The target is fucose-binding lectin II (PA-IIL) from Pseudomonadota.

Target sequence: MAKQGVFTLPANISFGVTAYANSQYTETLTVLVDGVSKGTFSGTGANEVSLGHKVFNSGKGAIQVTVSAHGSASDLVSTQVVLGGKANFALLASEDGGDGDYNDCVAILNWAIG

Starting nanobody, numbered sequentially along the chain: QVQLQESGGGLVQAGGSLRLSCAASGSILFINIMGWYRQAPGKQRELVAHSLSDGNTDYADSVKGRFTISRDNAKNTVYLQMNSLKPEDTAVYYCNAQAILYTYELKAYWGQGTQVTVSS

Backbone model:
């Protein structure tokens, strides 16, 4: 199975990350660029609670996103798509061991920005 | 291999204080989250406090204002200062660390637990 939560972006571009939670546990999402943590999103709530939006630089283009909740590393599913040949998205969802609906933390990465 | 070494538990009277420590060792690229959970007999394990690598902290409501978490990133060590202890704080306290290994996998690690007993 392909490694989840790992994305290749063009080098030296800005990209956006938006995250949401659907969990009784505090969800912590971490964005790493080239192996270095550049920021986190954190929160809890039942109905697509916003964890915010942040902009990052892609560095050399090696992007990793991880999710943790309740003392465990969350299971991730992810994909990378291009809509209309122009709009780039990386999509991520996580499951922290509950009902298997993979909505505990949801994240969207998109580029180009600006 | 990552190992967590806990210390500082024990028996204390209500109103007293204890300080727990937990040090992580092994082949770790980056520790993202370190913190403490506790489990009392017949109850599910619950978060007490955790500290993110960026300095943000989170506490259970039942311990806010009494417990303080701190973290020494150079030593990969987390501390829990527990003041104004109550009998309901009696539990086994577990250190938890979420680390990114050199394989870039995120893994969670748990300590063996240390007993805290608060007598009235």

All structures and binding outcomes here come from a prediction model, and none is measured in an experiment.

## Step 1: N32H

How does the starting binder respond to N32H in CDR1?

Result: The variant comes out behind in the prediction. The binder's Asn32 lies against Thr30, on a target strand, and hydrogen-bonds to it. With histidine there, the model cannot place the binder reliably. The larger ring may fit poorly in these surroundings, but no contacts are available to confirm that. The starting design remains the running best.

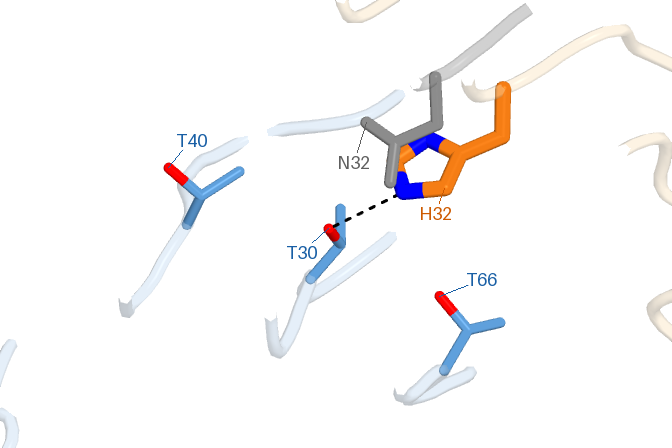
N32H beside target Thr30, Thr40 and Thr66, with the old side chain gray, the new one orange and the target's residues blue. Only one of the repeated predictions is pictured each time, with dashes for its possible hydrogen bonds; some don't hold up in repeat predictions, and the text doesn't count them.

## Step 2: D54Q

What does D54Q in CDR2 do?

Result: The prediction puts it about level with the running best, so the swap is not kept. The binder's Asp54 hydrogen-bonds to target Thr40. The longer, uncharged glutamine instead rests on target Ser37 and bonds to its backbone, while binder Leu52 loses touch with target Thr28. The gains and losses seem to cancel.

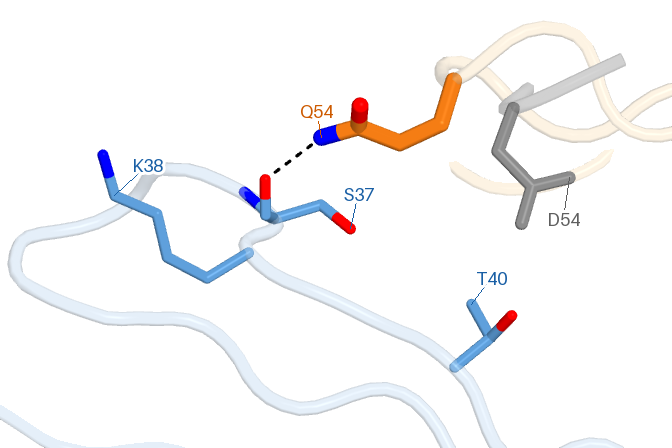
D54Q with target Ser37, Lys38 and Thr40.

## Step 3: D54L/Y104K

How does the binder fare with D54L in CDR2 and Y104K in CDR3?

Result: The pair is far inferior by the score and is dropped. Leucine cannot make the side-chain hydrogen bond that binder Asp54 forms with target Thr40. Binder Tyr104 bonds to target Gln64 through its backbone, which lysine could in principle also do. No dependable complex emerges, and the effects of the two swaps cannot be separated.

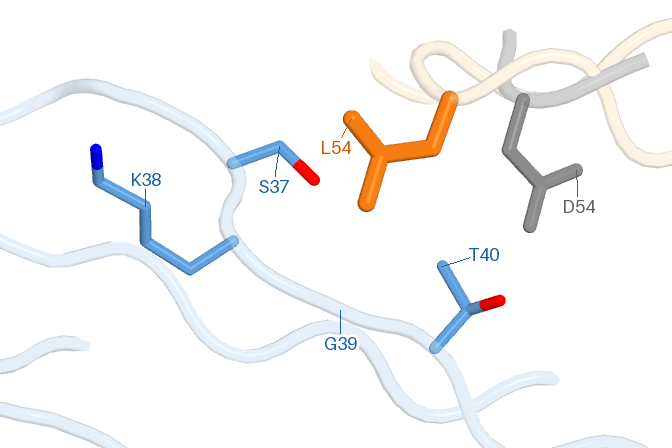
D54L next to target Ser37, Lys38, Gly39 and Thr40.

## Step 4: L52T/Q98R

What follows from L52T in CDR2 together with Q98R in CDR3?

Result: This variant falls far behind in the prediction and is set aside. In the running best, binder Leu52 touches target Thr28, while binder Gln98 hydrogen-bonds to target Ser68 and lies over the loop at Gly71 and Ser72. Threonine has less reach than leucine, and arginine brings length and positive charge. Either could matter, as the variant's placement is too uncertain to read.

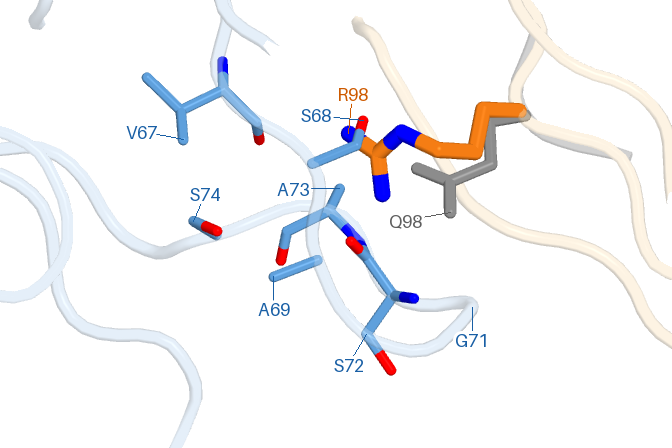
Q98R, laid onto the earlier design's pose, near target Ser68, Gly71, Ser72 and Ala73.

## Step 5: N96H/I100F

What is the effect of N96H/I100F, both in CDR3?

Result: By the score, the variant is much inferior, and neither swap stays. The binder's Asn96 sits against target Gly71 and hydrogen-bonds to its backbone, and binder Ile100 makes a hydrophobic contact with target Leu32. Both swaps introduce rings, so crowding is plausible, though the model settles on no binding arrangement that could show it.

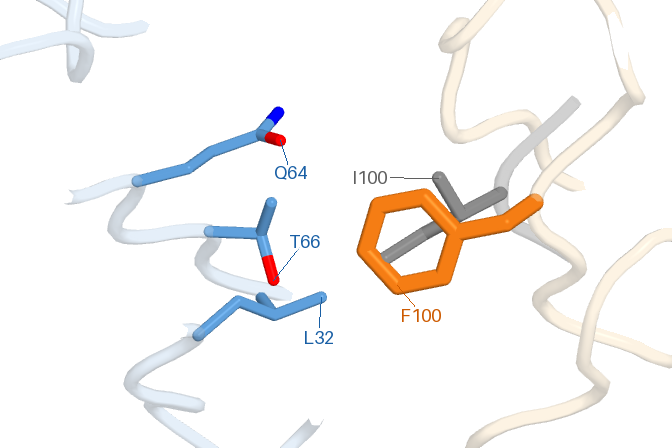
I100F, overlaid on the earlier design's pose, with target Leu32, Gln64 and Thr66.

## Step 6: L106I

How does L106I in CDR3 compare with the running best?

Result: It comes out behind in the prediction, so leucine stays. The binder's Leu106 nestles against target Thr66 and Ala73, whereas the isoleucine variant has no reliable docking position. Isoleucine is the same size and similarly hydrophobic but branches closer to the backbone, which suggests that shape matters here.

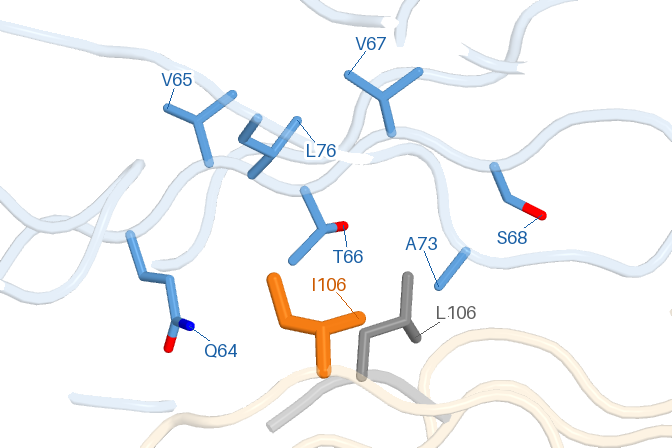
L106I among target Thr66, Val67, Ser68 and Ala73.

## Step 7: Y104F/A108V

Where does the CDR3 pair Y104F/A108V land?

Result: It lands far behind in the prediction and is discarded. Phenylalanine removes the hydroxyl of binder Tyr104, although that residue's bond to target Gln64 uses the backbone. Valine enlarges binder Ala108, which lies against Ser72 in the target's loop. Tight space there is one possible cause, but the complex is poorly defined and neither swap is isolated.

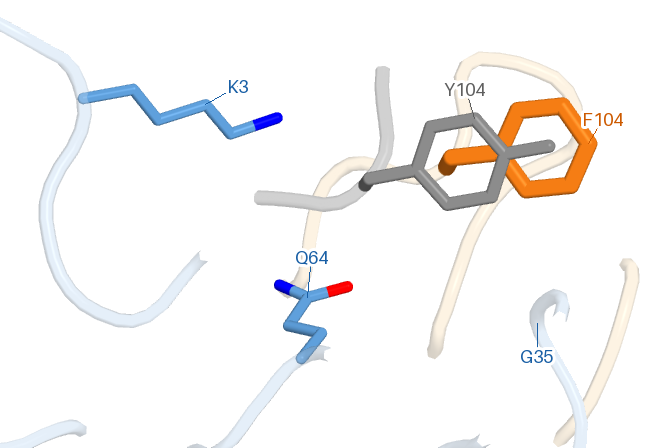
Y104F with target Lys3, Gly35 and Gln64.

## Step 8: N96Y/L106F

What happens when CDR3 takes N96Y/L106F?

Result: The design is inferior by the score, by a wide margin, and the running best stands. Aromatic rings replace binder Asn96, which bonds to the backbone of target Gly71, and binder Leu106, which fits against target Thr66 and Ala73. The model finds no convincing placement. Added bulk at either site could be responsible.

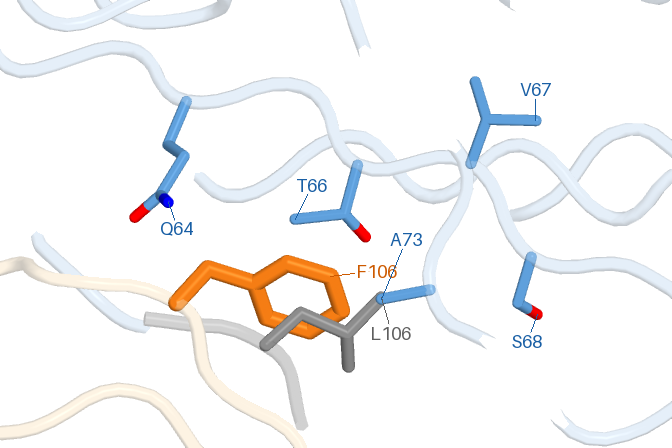
L106F near target Thr66, Ser68 and Ala73.

## Step 9: Y104N

What does Y104N in CDR3 do on its own?

Result: By the score it is roughly even with the running best, and it is not adopted. Like the tyrosine it replaces, binder Asn104 hydrogen-bonds through its backbone to target Gln64. The ring appears dispensable in this design, probably because the main chain supplies the contact.

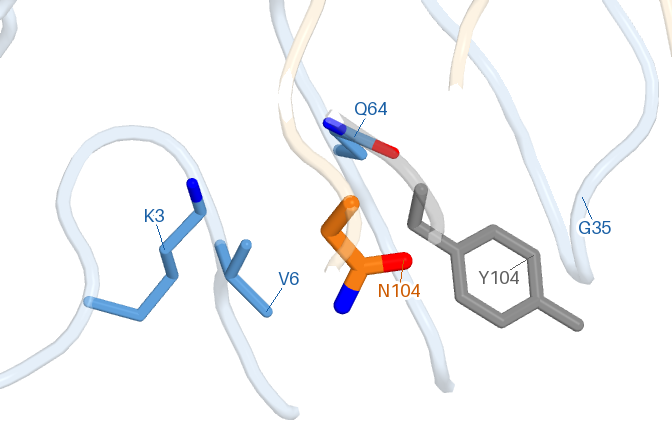
Y104N with target Lys3, Val6, Gly35 and Gln64.

## Step 10: L52I/L106K

How do L52I in CDR2 and L106K in CDR3 perform together?

Result: The prediction places them far behind, and both are dropped. Isoleucine reshapes the binder side chain that touches target Thr28, and lysine puts a charge where binder Leu106 meets target Thr66 and Ala73. Burying a charge is usually costly, but with two swaps and no trustworthy structure, that explanation is tentative.

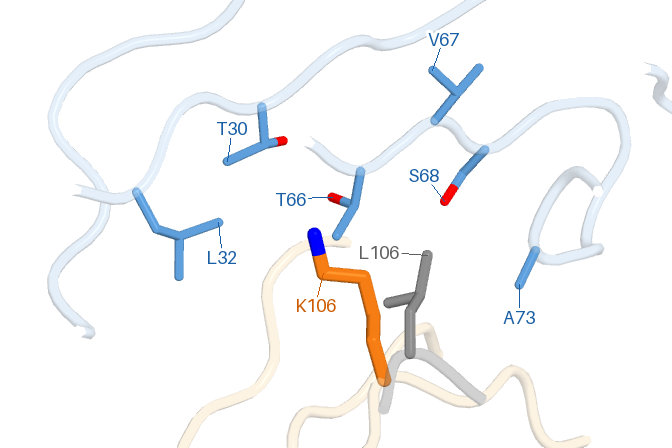
L106K, superimposed on the earlier design's pose, with target Thr66, Ser68 and Ala73.

## Step 11: N32D

What comes of N32D in CDR1?

Result: The two designs are nearly tied in the prediction, so asparagine stays. Binder Asp32 keeps the contact and hydrogen bond with target Thr30 and adds a bond to target Thr66. Binder Gln98 trades its bond to target Ser68 for one to the backbone of Gly71, while now resting on Ser68, and binder Asp54 settles against target Thr40. The threonine hydroxyls seem to accept either small polar side chain, and the extra contacts bring no clear gain.

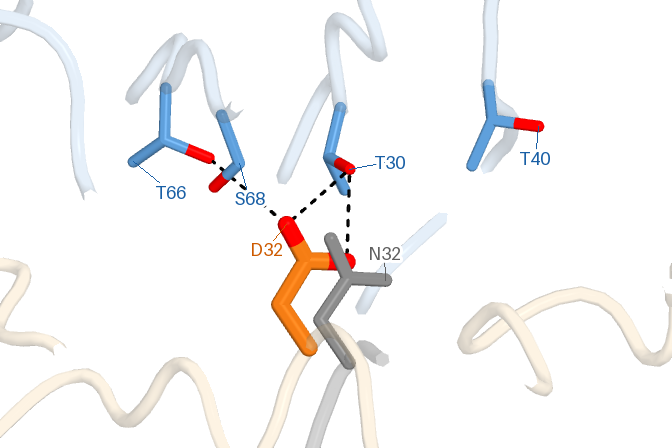
N32D with target Thr30, Thr40, Thr66 and Ser68.

## Step 12: D54Y/I100V

How does the binder take D54Y in CDR2 with I100V in CDR3?

Result: The variant comes out a long way behind in the prediction and is not kept. A large ring replaces binder Asp54, the hydrogen-bond partner of target Thr40, and valine shortens the binder side chain that reaches target Leu32. The binding geometry is unresolved, so the loss cannot be assigned to either swap.

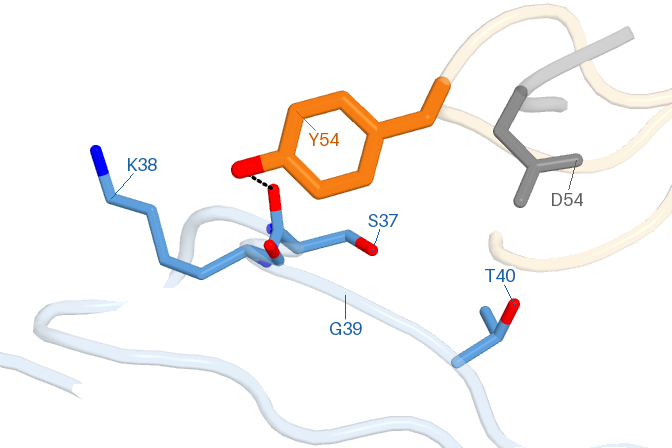
D54Y alongside target Ser37, Lys38, Gly39 and Thr40.

## Step 13: F30M/Q98V

What is the outcome of F30M in CDR1 plus Q98V in CDR3?

Result: The pair comes out ahead in the prediction and becomes the running best. Binder Phe30 touches target Ser37, and the flexible methionine keeps that contact while also reaching target Leu32. Binder Val98 stays against target Gly71 but gives up glutamine's hydrogen bond to Ser68 and its contact with Ser72. That bond is evidently not essential. A better nonpolar fit may explain the gain, though the credit belongs to the pair.

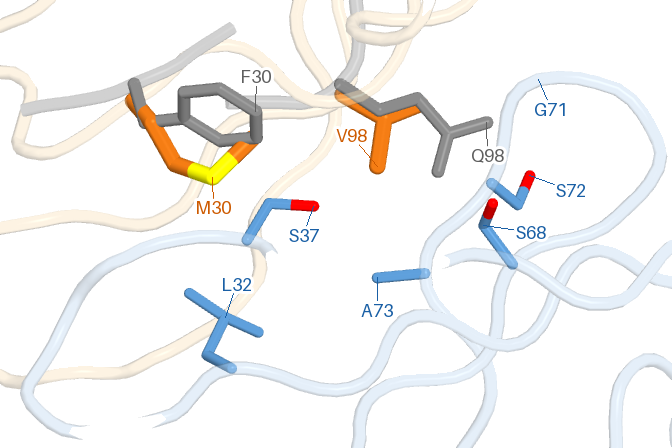
F30M/Q98V with target Leu32, Ser37, Ser68, Gly71 and Ser72.

## Step 14: L52D/D54Q

With Met30 and Val98 in the binder, what does L52D/D54Q in CDR2 do?

Result: It is superior by the score, and both swaps carry forward. Binder position 52 exchanges leucine's contact with target Thr28 for an aspartate that rests on target Thr40 and hydrogen-bonds to it. Binder Gln54 gives up the old bond to Thr40, lies along target Gly39 and Thr40, and bonds to both the side chain and backbone of target Ser37. Binder Asn56 also gains a bond to Thr40.

D54Q alone made little difference in step 2. Asp52 may take over at Thr40 while glutamine reaches Ser37, but L52D is not tested alone and the background has also changed.

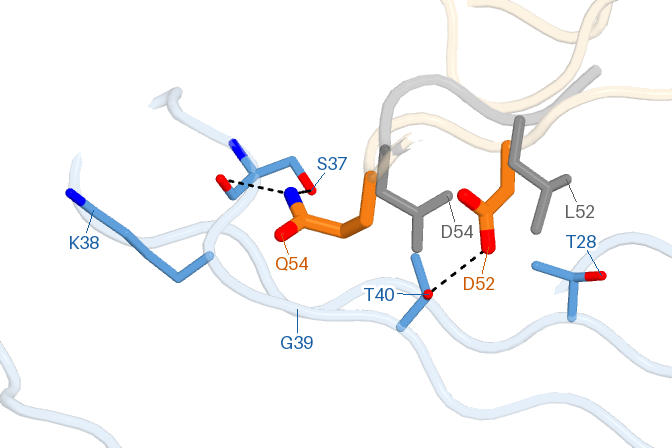
L52D/D54Q with target Thr28, Ser37, Gly39 and Thr40.

## Step 15: N32H

How does N32H in CDR1 fare in the current running best?

Result: The swap comes out ahead in the prediction and joins the running best. Just before it, binder Asn32 touches target Thr30 and hydrogen-bonds to Thr66. Histidine spreads across the target's strands, meeting Thr28, Leu29, Thr66, Val67 and Ser68. It hydrogen-bonds to the side chains of Thr30, Thr66 and Ser68 and to the backbones of Thr28 and Ser68.

A flat ring that can donate and accept hydrogen bonds suits this hydroxyl-rich surface. The same swap fell behind in step 1, so the intervening changes presumably create the room or alignment it needs.

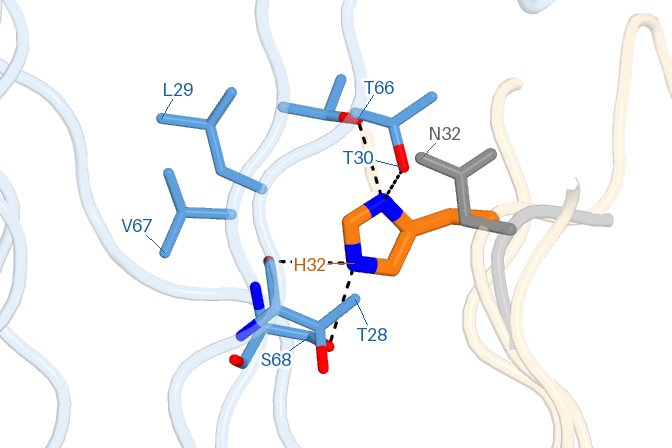
N32H with target Thr28, Leu29, Thr30, Thr66, Val67 and Ser68.

## Step 16: S53Q/K107W

What results from S53Q in CDR2 and K107W in CDR3?

Result: The combination is greatly inferior by the score, and the running best is unchanged. Binder Ser53 hydrogen-bonds to target Ser37, while binder Lys107 only grazes target Ala73. Glutamine may be too long for serine's bond, or tryptophan may disturb CDR3. The model cannot position this variant with confidence, leaving both possibilities open.

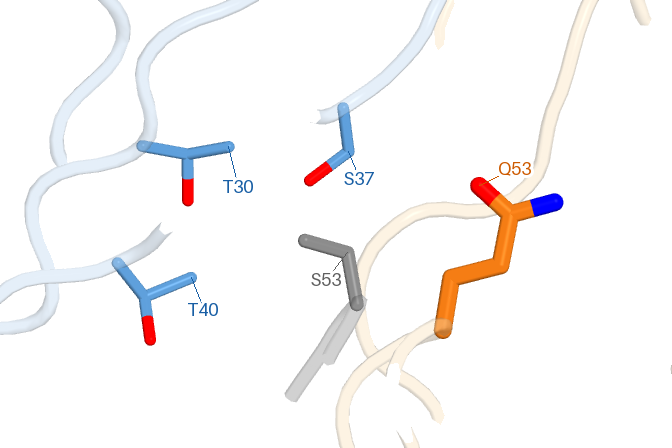
S53Q near target Thr30, Ser37 and Thr40.

## Step 17: T103E

What is the effect of T103E in CDR3?

Result: In the prediction it drops far behind, so threonine stays. Both the old and new binder residues hydrogen-bond through their backbone to target Lys3. Glutamate might be expected to pair with the lysine's positive charge, but no salt bridge appears. The contacts do not explain the loss.

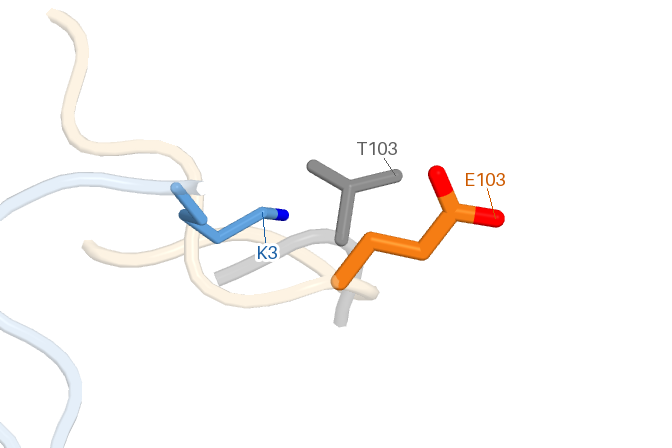
T103E beside target Lys3.

## Step 18: H32L

How does H32L in CDR1 measure up?

Result: Leucine is far inferior by the score, and histidine is retained. Binder Leu32 touches only target Thr30 and Thr66. Histidine's hydrogen bonds are all gone, along with its reach to target Thr28, Leu29, Val67 and Ser68. Since asparagine and aspartate were about equal earlier, the site seems to favor side chains that can hydrogen-bond, and hydrophobic bulk is a poor substitute.

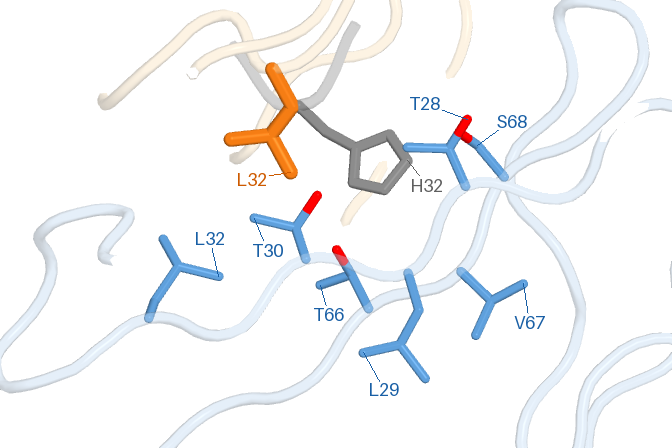
H32L with target Thr28, Thr30, Thr66 and Ser68.

## Step 19: D52Y

What does D52Y in CDR2 do to the running best?

Result: It comes out far behind in the prediction and is not kept. Binder Asp52 sits against target Thr40 and hydrogen-bonds to it, whereas the tyrosine variant yields no credible complex. Tyrosine can also hydrogen-bond, but its hydroxyl lies at the end of a large ring, probably too far out for this spot.

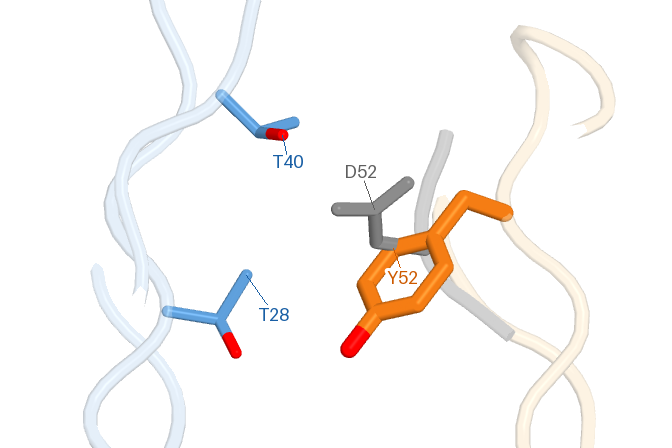
D52Y with target Thr28 and Thr40.

## The final design

The overall best is the design from step 15, carrying F30M/N32H/L52D/D54Q/Q98V. It comes out far ahead of the start in the prediction, and its interface is modelled with confidence.

Final sequence: QVQLQESGGGLVQAGGSLRLSCAASGSILMIHIMGWYRQAPGKQRELVAHSDSQGNTDYADSVKGRFTISRDNAKNTVYLQMNSLKPEDTAVYYCNAVAILYTYELKAYWGQGTQVTVSS

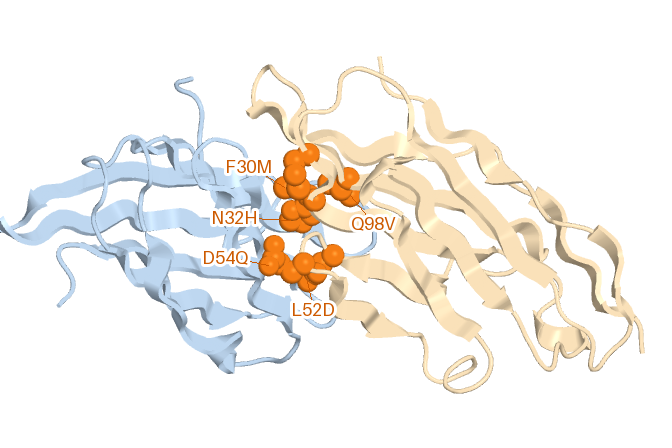
The whole final complex, with the target pale blue, the binder pale orange and the side chains that differ from the start as orange spheres.

## What the target wants from a binder

The predictions favor polar side chains of the right reach on the target's serine- and threonine-rich strands. Binder His32 is central, linking target Thr28, Thr30, Thr66 and Ser68, but it helps only once the CDR2 and other accepted swaps are in place. In CDR2, the favored arrangement has binder Asp52 and Asn56 bonding to target Thr40, with binder Ser53 and Gln54 bonding to target Ser37.

Medium-sized nonpolar side chains flank this network. Binder Met30 and Ile100 meet target Leu32, binder Ile33 meets target Thr28, and binder Leu106 meets target Thr66 and Ala73. The target's loop from His70 to Ala73 is held by the binder's compact Asn96, Val98 and Ala108 and its framework Tyr37 and Trp110. Binder positions 103 and 104 offer backbone bonds to target Lys3 and Gln64. Asparagine could stand in at 104 in the starting design, although the final Tyr104 also lies against both target residues.

The single swaps the predictions disfavor are leucine at binder position 32, tyrosine at 52, glutamate at 103 and isoleucine at 106. Larger side chains at 53, 96, 100, 107 and 108, arginine at 98, and leucine or tyrosine at 54 also warrant caution, though they fall behind only in pairs and their individual effects are unknown.